The target is a DUF982 domain-containing protein: MNIPEIPFRVPVRARLLNGLDHSFLSVYDALDFLEYEWPSRRGERYEQALHHCRAALNNLAPVELAREAFISACLEAGMPLTVEQAPLAGRVRVKGHPPPPSTS

The starting antibody Fv, numbered sequentially along each chain: VH: EVQLVQSGAEVKKPGSSVKVSCKASGGTFSNAAYSWVRQAPGQGLEWMGVINLIDDFTNYAQKFQGRVTITADESTSTAYMELSSLRSEDTAVYYCARDPEGDEYNNQLAYWGQGTLVTVSS VL: NFMLTQPHSVSESPGKTVTISCTRSSGPIHNVFVQWYQQRPGSAPTTVIYDDDKRPSGVPDRFSGSIDSSSNSASLTISGLKTEDEADYYCQSGNQYDRTLVFGGGTKLTVL

Predicted starting complex, target first:
Amino acid sequence: MNIPEIPFRVPVRARLLNGLDHSFLSVYDALDFLEYEWPSRRGERYEQALHHCRAALNNLAPVELAREAFISACLEAGMPLTVEQAPLAGRVRVKGHPPPPSTS
Amino acid sequence: EVQLVQSGAEVKKPGSSVKVSCKASGGTFSNAAYSWVRQAPGQGLEWMGVINLIDDFTNYAQKFQGRVTITADESTSTAYMELSSLRSEDTAVYYCARDPEGDEYNNQLAYWGQGTLVTVSS
Amino acid sequence: NFMLTQPHSVSESPGKTVTISCTRSSGPIHNVFVQWYQQRPGSAPTTVIYDDDKRPSGVPDRFSGSIDSSSNSASLTISGLKTEDEADYYCQSGNQYDRTLVFGGGTKLTVL
Repeated sequence: MNIPEIPFRVPVRARLLNGLDHSFLSVYDALDFLEYEWPSRRGERYEQALHHCRAALNNLAPVELAREAFISACLEAGMPLTVEQAPLAGRVRVKGHPPPPSTS
Repeated sequence: EVQLVQSGAEVKKPGSSVKVSCKASGGTFSNAAYSWVRQAPGQGLEWMGVINLIDDFTNYAQKFQGRVTITADESTSTAYMELSSLRSEDTAVYYCARDPEGDEYNNQLAYWGQGTLVTVSS
Repeated sequence: NFMLTQPHSVSESPGKTVTISCTRSSGPIHNVFVQWYQQRPGSAPTTVIYDDDKRPSGVPDRFSGSIDSSSNSASLTISGLKTEDEADYYCQSGNQYDRTLVFGGGTKLTVL
């Protein structure tokens, strides 16, 4: 069974503690990082991000709330938001992601 | 077609360093990532590190952090791997491999060099 | 980081089908593409499957790859097994957050 990805309308791009920028395109991407790769498993914002991302993945909370909670957790952990860098902008392919929903 | 040609076999003493070269031809050298992979006799493949020339990124496997340095010379289309403080367990065939996509989700090592045997003996 | 676990060896008769598993120890296997490499003695590895299930040009369609998210594993399947398929096979994936690569321990395929 595939887990729904639940795309963000606007990706979250952050500078990770290893110095690399990473783009989180969906609630699933954010939750995967929170559960398996988070640098410290402590913090009020970390716990809120886990809670809201899990709820959003189960269609029990708005995607926008999960996105804001995740950003808050990134900042709490010392991972500031960044802008997309041009050399990889068109080359990065996220495995198994559906295209973002069209907006009119 | 892309080809990767590595420098010849080396015999080294414990405590010394080795620097293996990997010359690329048949493509745009700087439009790819280059990984180094080693294989001890009778053992499996072990990833050592990468230099991504697309975005000037370098990283190493934790096991080799502090002993390995991966560099590239764009003017000669050559990647290098230098391993210091050599021990007998570093005896292996060292491969360079090219990843033409160079992204965090697609990391196929599509082209491989012929391998360089490094023997560390007292 | 995570490990990719493969059986140490598998064997099967010519004409039969063999499946080699590759299980990821931590985190979902489906998040990063899985590659499969064939290595014959004395030679560099060559790709037989990339991007989970795609074949490079020149690789016969009896080689196939798949992902099973429920068992957190990838599989290489070789049907119509030939003696020339006798080789070591490695799965490989990576960590999308630090761009490190991980190889499975390798599987020796013997064709009886």

All structures and effects on binding described here are computed predictions, not measurements.

## Heavy position 57

Problem: Is heavy F57I bad news for predicted binding?

Solution: No, it's very good news, and the swap stays. Phe57 rests against target Leu20, while isoleucine has no stable contact here. The pose shifts, trading hydrogen bonds to target Arg91 for heavy-chain packing against target Leu88, Ala89 and Arg91. Removing the ring may allow this resettling.

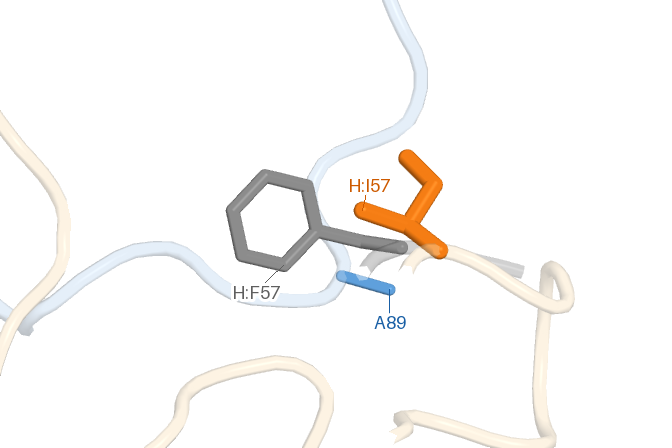
Heavy F57I near target Ala89, with the old binder overlaid on the new pose (old side chain gray, new orange, target blue). Each close-up shows one of several predicted models, with close polar atoms joined by dashes; the text follows the consensus of the predictions, so the two can differ.

## Four hydrophobic replacements

Problem: Is heavy E104Y + light P28V + light N31W + light D98I an improvement or a regression?

Solution: A large predicted regression, with no reliable pose. Light Asn31 hydrogen-bonds to target Tyr28 and Asp32, and tryptophan may be too bulky there, though any of the four swaps could contribute.

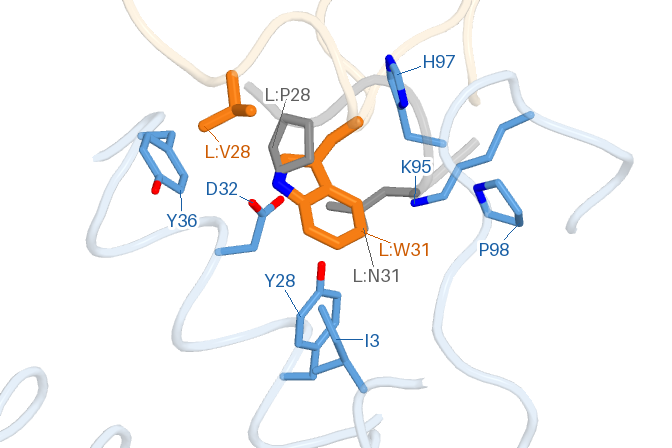
Light N31W + P28V near target Tyr28, Asp32 and Tyr36.

## Heavy position 106

Problem: Is heavy N106Q likely to harm binding?

Solution: Yes, harm is predicted. Asn106 fits against target Gly90 and forms a backbone hydrogen bond with target Arg91, whereas glutamine only grazes target Arg93. The longer side chain seems a poorer fit in this pose.

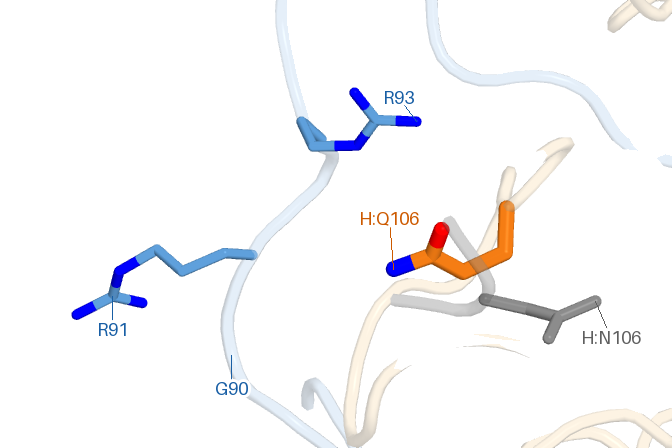
Heavy N106Q beside target Gly90, Arg91 and Arg93.

## Light positions 30 and 31

Problem: Is light H30S + N31R bad news for modelled binding?

Solution: No, it's good news, and both swaps carry forward. Hydrogen bonds to target Tyr28 disappear as the pose shifts, but Ser30 keeps a backbone bond to target Lys95, and Arg31 forms salt bridges with target Asp32 and Glu37. A positive charge plausibly suits this acidic helix, although neither swap is tested alone.

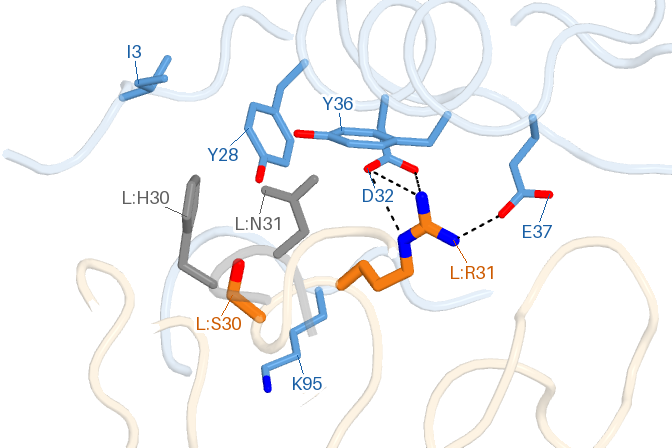
Light H30S + N31R near target Tyr28, Asp32, Glu37 and Lys95.

## Heavy 57 and light 33

Problem: Does heavy I57F + light F33D improve on the best design so far, or regress?

Solution: It is predicted to regress. Either heavy residue touches target Leu20 in this background, but light Asp33 loses phenylalanine's packing against target Lys95, and the pose shifts. Either swap could be responsible.

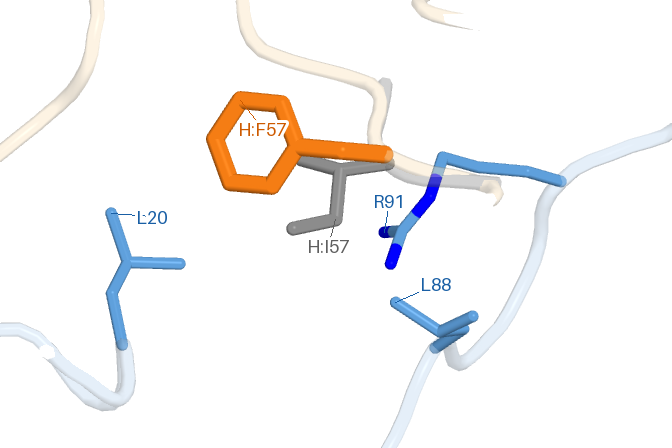
Heavy I57F near target Leu20, Leu88 and Arg91, with the old binder overlaid on the new pose.

## Heavy 101 and light 97

Problem: Is heavy E101D + light Y97L likely to hurt binding?

Solution: Yes, severe harm is predicted, and no dependable pose emerges. Heavy Glu101 only brushes the target. Light Tyr97, however, nestles against target Leu16, His22, Phe24, Phe33 and Glu37 and hydrogen-bonds to target Asp32. Leucine lacks both ring and hydroxyl, making it the likelier cause.

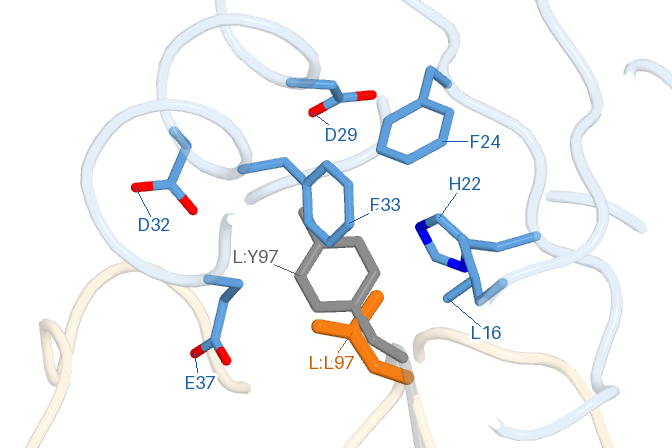
Light Y97L among target Leu16, His22, Phe24 and Phe33.

## Heavy 57 and light 99

Problem: Does heavy I57L + light R99F spell bad news for predicted binding?

Solution: Yes, very bad news. Light Phe99 keeps arginine's contact with target Leu20 and adds target Arg91, but heavy Leu57 loses its hold on that leucine. The shifted pose also separates light Tyr97 from target Phe24, which may outweigh the gains.

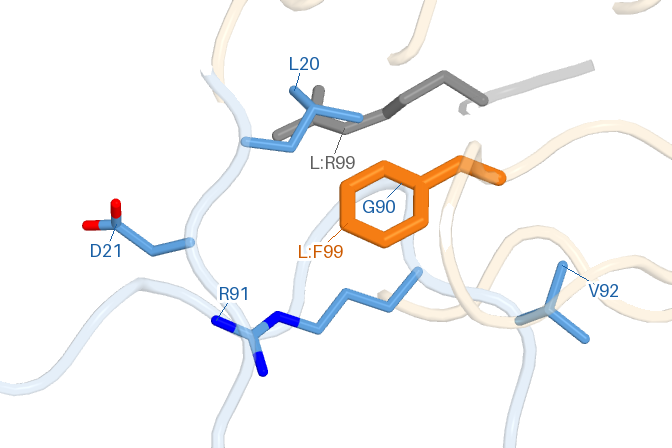
Light R99F near target Leu20, Arg91 and Val92.

## Heavy 105 and three light positions

Problem: Is heavy Y105G + light I29V + light V34E + light Y50L a step forward or back?

Solution: A long predicted step back. Glycine removes heavy Tyr105's contacts with target His22 and Val94, and light Arg31 moves its salt bridging from target Asp32 and Glu37 to Asp29. Light positions 34 and 50 make no lasting target contact, so any effect of theirs is probably indirect.

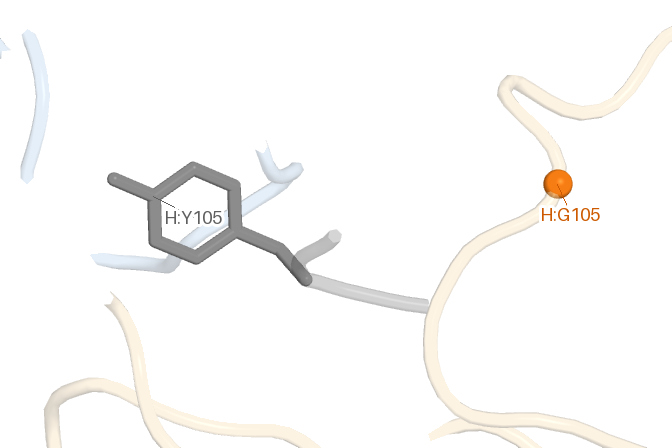
Heavy Y105G, with the old binder overlaid on the new pose.

## Light positions 28 and 31

Problem: Is light P28H + R31M likely to be harmful?

Solution: Yes, binding is expected to suffer greatly. His28 touches more of the target helix than proline does, but Met31 replaces salt bridges to target Asp32 and Glu37 with uncharged packing. Losing the charge is a plausible cause, though losing proline's rigidity may also matter.

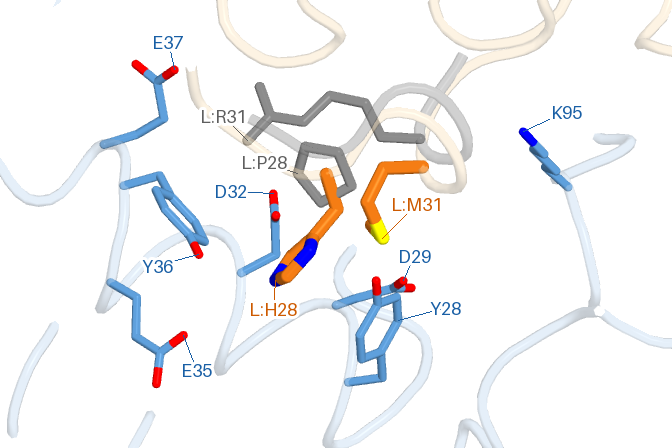
Light P28H + R31M near target Tyr28, Asp32, Tyr36 and Glu37.

## Heavy 103 and three light positions

Problem: Is heavy D103I + light R31Y + light Y50F + light Y97L bad news for predicted binding?

Solution: Yes, very bad news, and the variant finds no convincing pose. Heavy Asp103 only skims the target and light Tyr50 has no regular contact, so suspicion falls on losing light Arg31's charge and light Tyr97's ring. Both variants carrying Y97L lack a reliable pose, though neither isolates it.

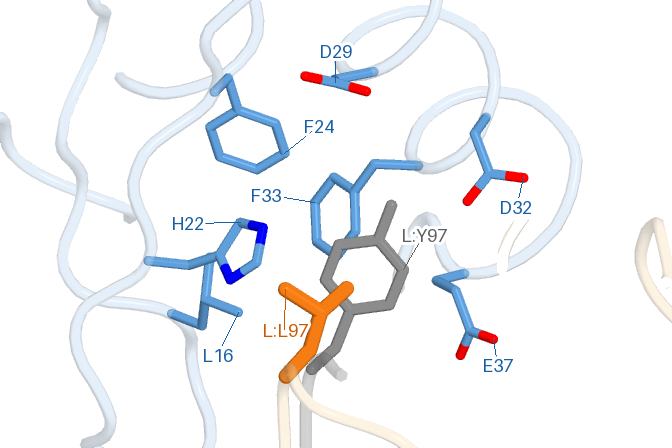
Light Y97L near target Leu16, His22, Phe24 and Phe33, with the variant overlaid on the earlier design's pose.

## Swaps across three loops

Problem: Is heavy N106Q + light F33D + light D98T + light R99Q an improvement or a regression?

Solution: A computed improvement, and all four stay. Light Gln99 retains arginine's contact with target Leu20, and adds packing against target Val92 and a hydrogen bond to its backbone. In the shifted pose, heavy Asn52 and Ile54 engage target Ala89, while heavy Tyr105 leaves target Val94. A neutral amide may suit this basic target loop better than arginine, but no swap is isolated. Heavy N106Q and light F33D both appear in earlier losing variants, so context seems to matter.

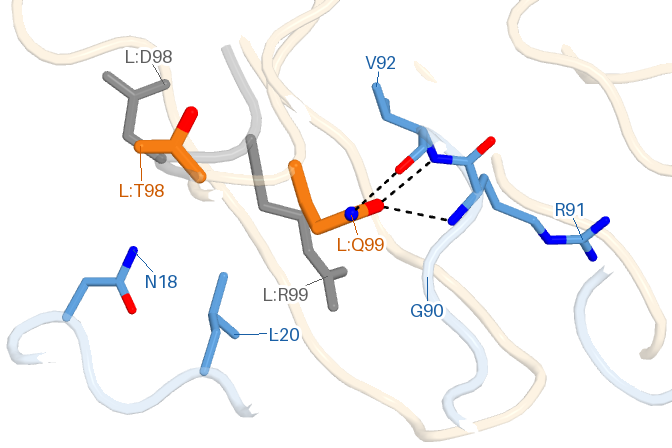
Light D98T + R99Q near target Asn18, Leu20 and Val92.

## Light position 32

Problem: Is light V32A likely to harm binding?

Solution: Yes, a large loss is predicted. Val32 sits against target Val92, which alanine hardly reaches. Neighbouring light Arg31 changes partners, and light Ser30 loses its backbone bond to target Lys95. Valine's branched side chain probably helps hold the two loops together.

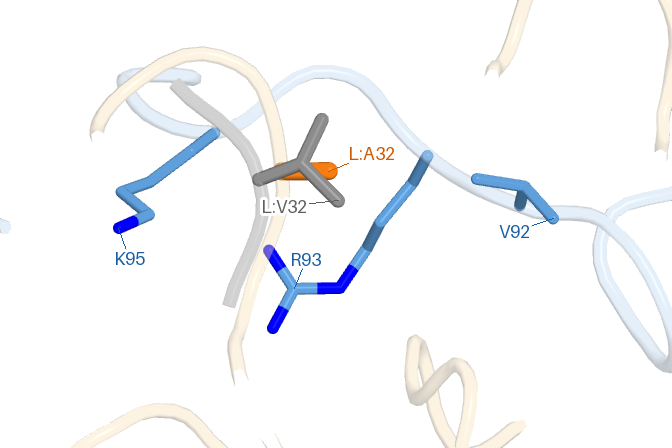
Light V32A beside target Val92, Arg93 and Lys95.

## Heavy positions 54 and 105

Problem: Is heavy I54L + Y105W bad news for modelled binding?

Solution: Yes, it's bad news. Leu54 gives up isoleucine's packing against target Ala89, and Trp105 leans on target Arg93 instead of Pro100. Both swaps keep similar chemistry, so shape may matter at one or both positions.

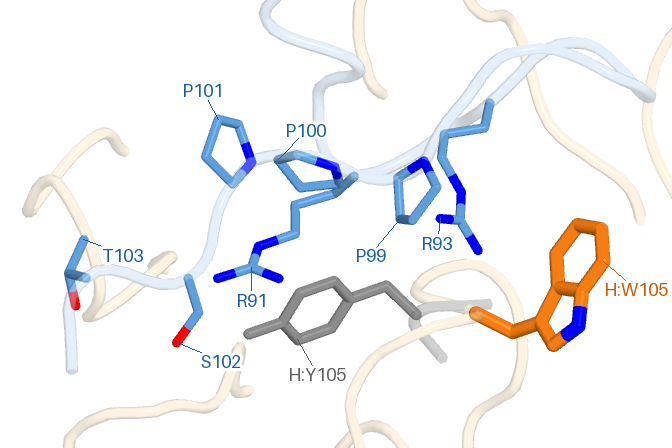
Heavy Y105W near target Arg93 and Pro100.

## Two swaps on each chain

Problem: Does heavy D55Y + heavy D103S + light N95Y + light Q96K improve on the best design so far, or regress?

Solution: It is predicted to regress sharply, and it adopts a different pose. Light Tyr95 replaces a hydrogen bond to target Glu37 with packing, and light Lys96 leaves target His22 and Val94 for a salt bridge with Asp32. Heavy Tyr55 reaches target Leu20, while heavy position 103 stays unengaged. The new contacts apparently cannot make up for the lost arrangement.

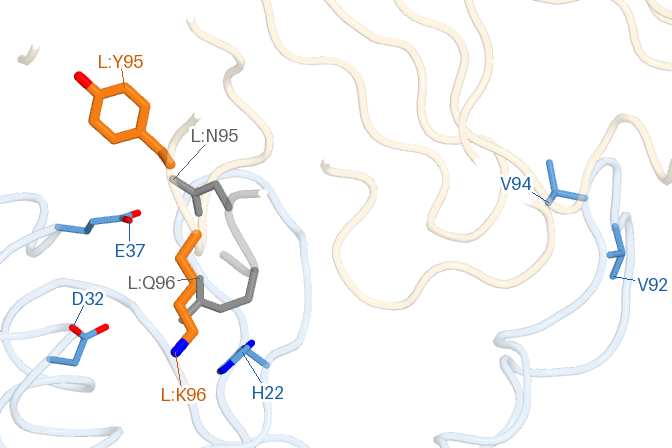
Light N95Y + Q96K near target His22, Asp32, Glu37 and Val94.

## Light position 100

Problem: Is light T100A likely to be harmful?

Solution: Yes, binding is expected to worsen. Both residues only brush target Val92, and contacts with target Arg93 are even gained elsewhere, so the contacts don't explain this result.

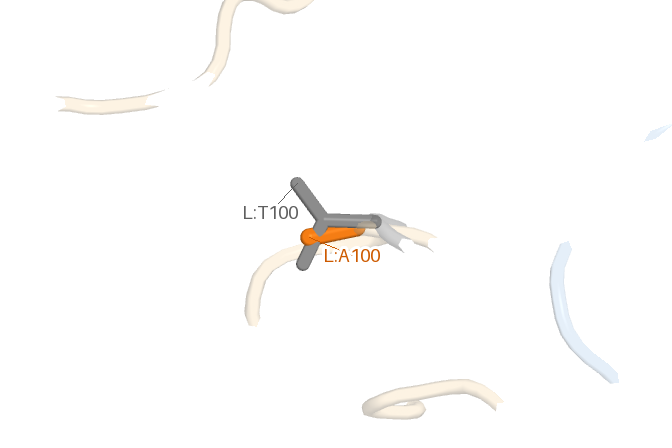
Close-up of light T100A.

## What the predictions favor

The best design overall, predicted to bind far better than the start, carries heavy F57I + N106Q and light H30S + N31R + F33D + D98T + R99Q: VH: EVQLVQSGAEVKKPGSSVKVSCKASGGTFSNAAYSWVRQAPGQGLEWMGVINLIDDITNYAQKFQGRVTITADESTSTAYMELSSLRSEDTAVYYCARDPEGDEYQNQLAYWGQGTLVTVSS VL: NFMLTQPHSVSESPGKTVTISCTRSSGPISRVDVQWYQQRPGSAPTTVIYDDDKRPSGVPDRFSGSIDSSSNSASLTISGLKTEDEADYYCQSGNQYTQTLVFGGGTKLTVL

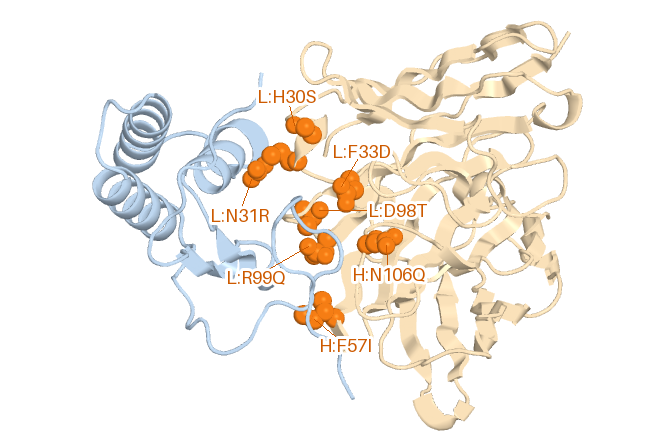
The final complex, with the target pale blue, the binder pale orange and the side chains that differ from the start as orange spheres.

The light chain carries most of the modelled interface. There, the predictions favor tyrosine at 97 against target Leu16, His22, Phe24 and Phe33, a positive arginine at 31 facing the acidic helix, and a branched valine at 32 against target Val92. Neutral amides suit light 95, 96 and 99. On the heavy chain, the predictions favor isoleucines at 54 and 57, against target Ala89 and Leu20, and tyrosine at 105.

They disfavor shrinking light Val32 or Thr100. Less certainly, because those swaps come in groups, they also disfavor hydrophobic residues at light 31, an aromatic ring at light 99, and replacing light Tyr97 or heavy Tyr105.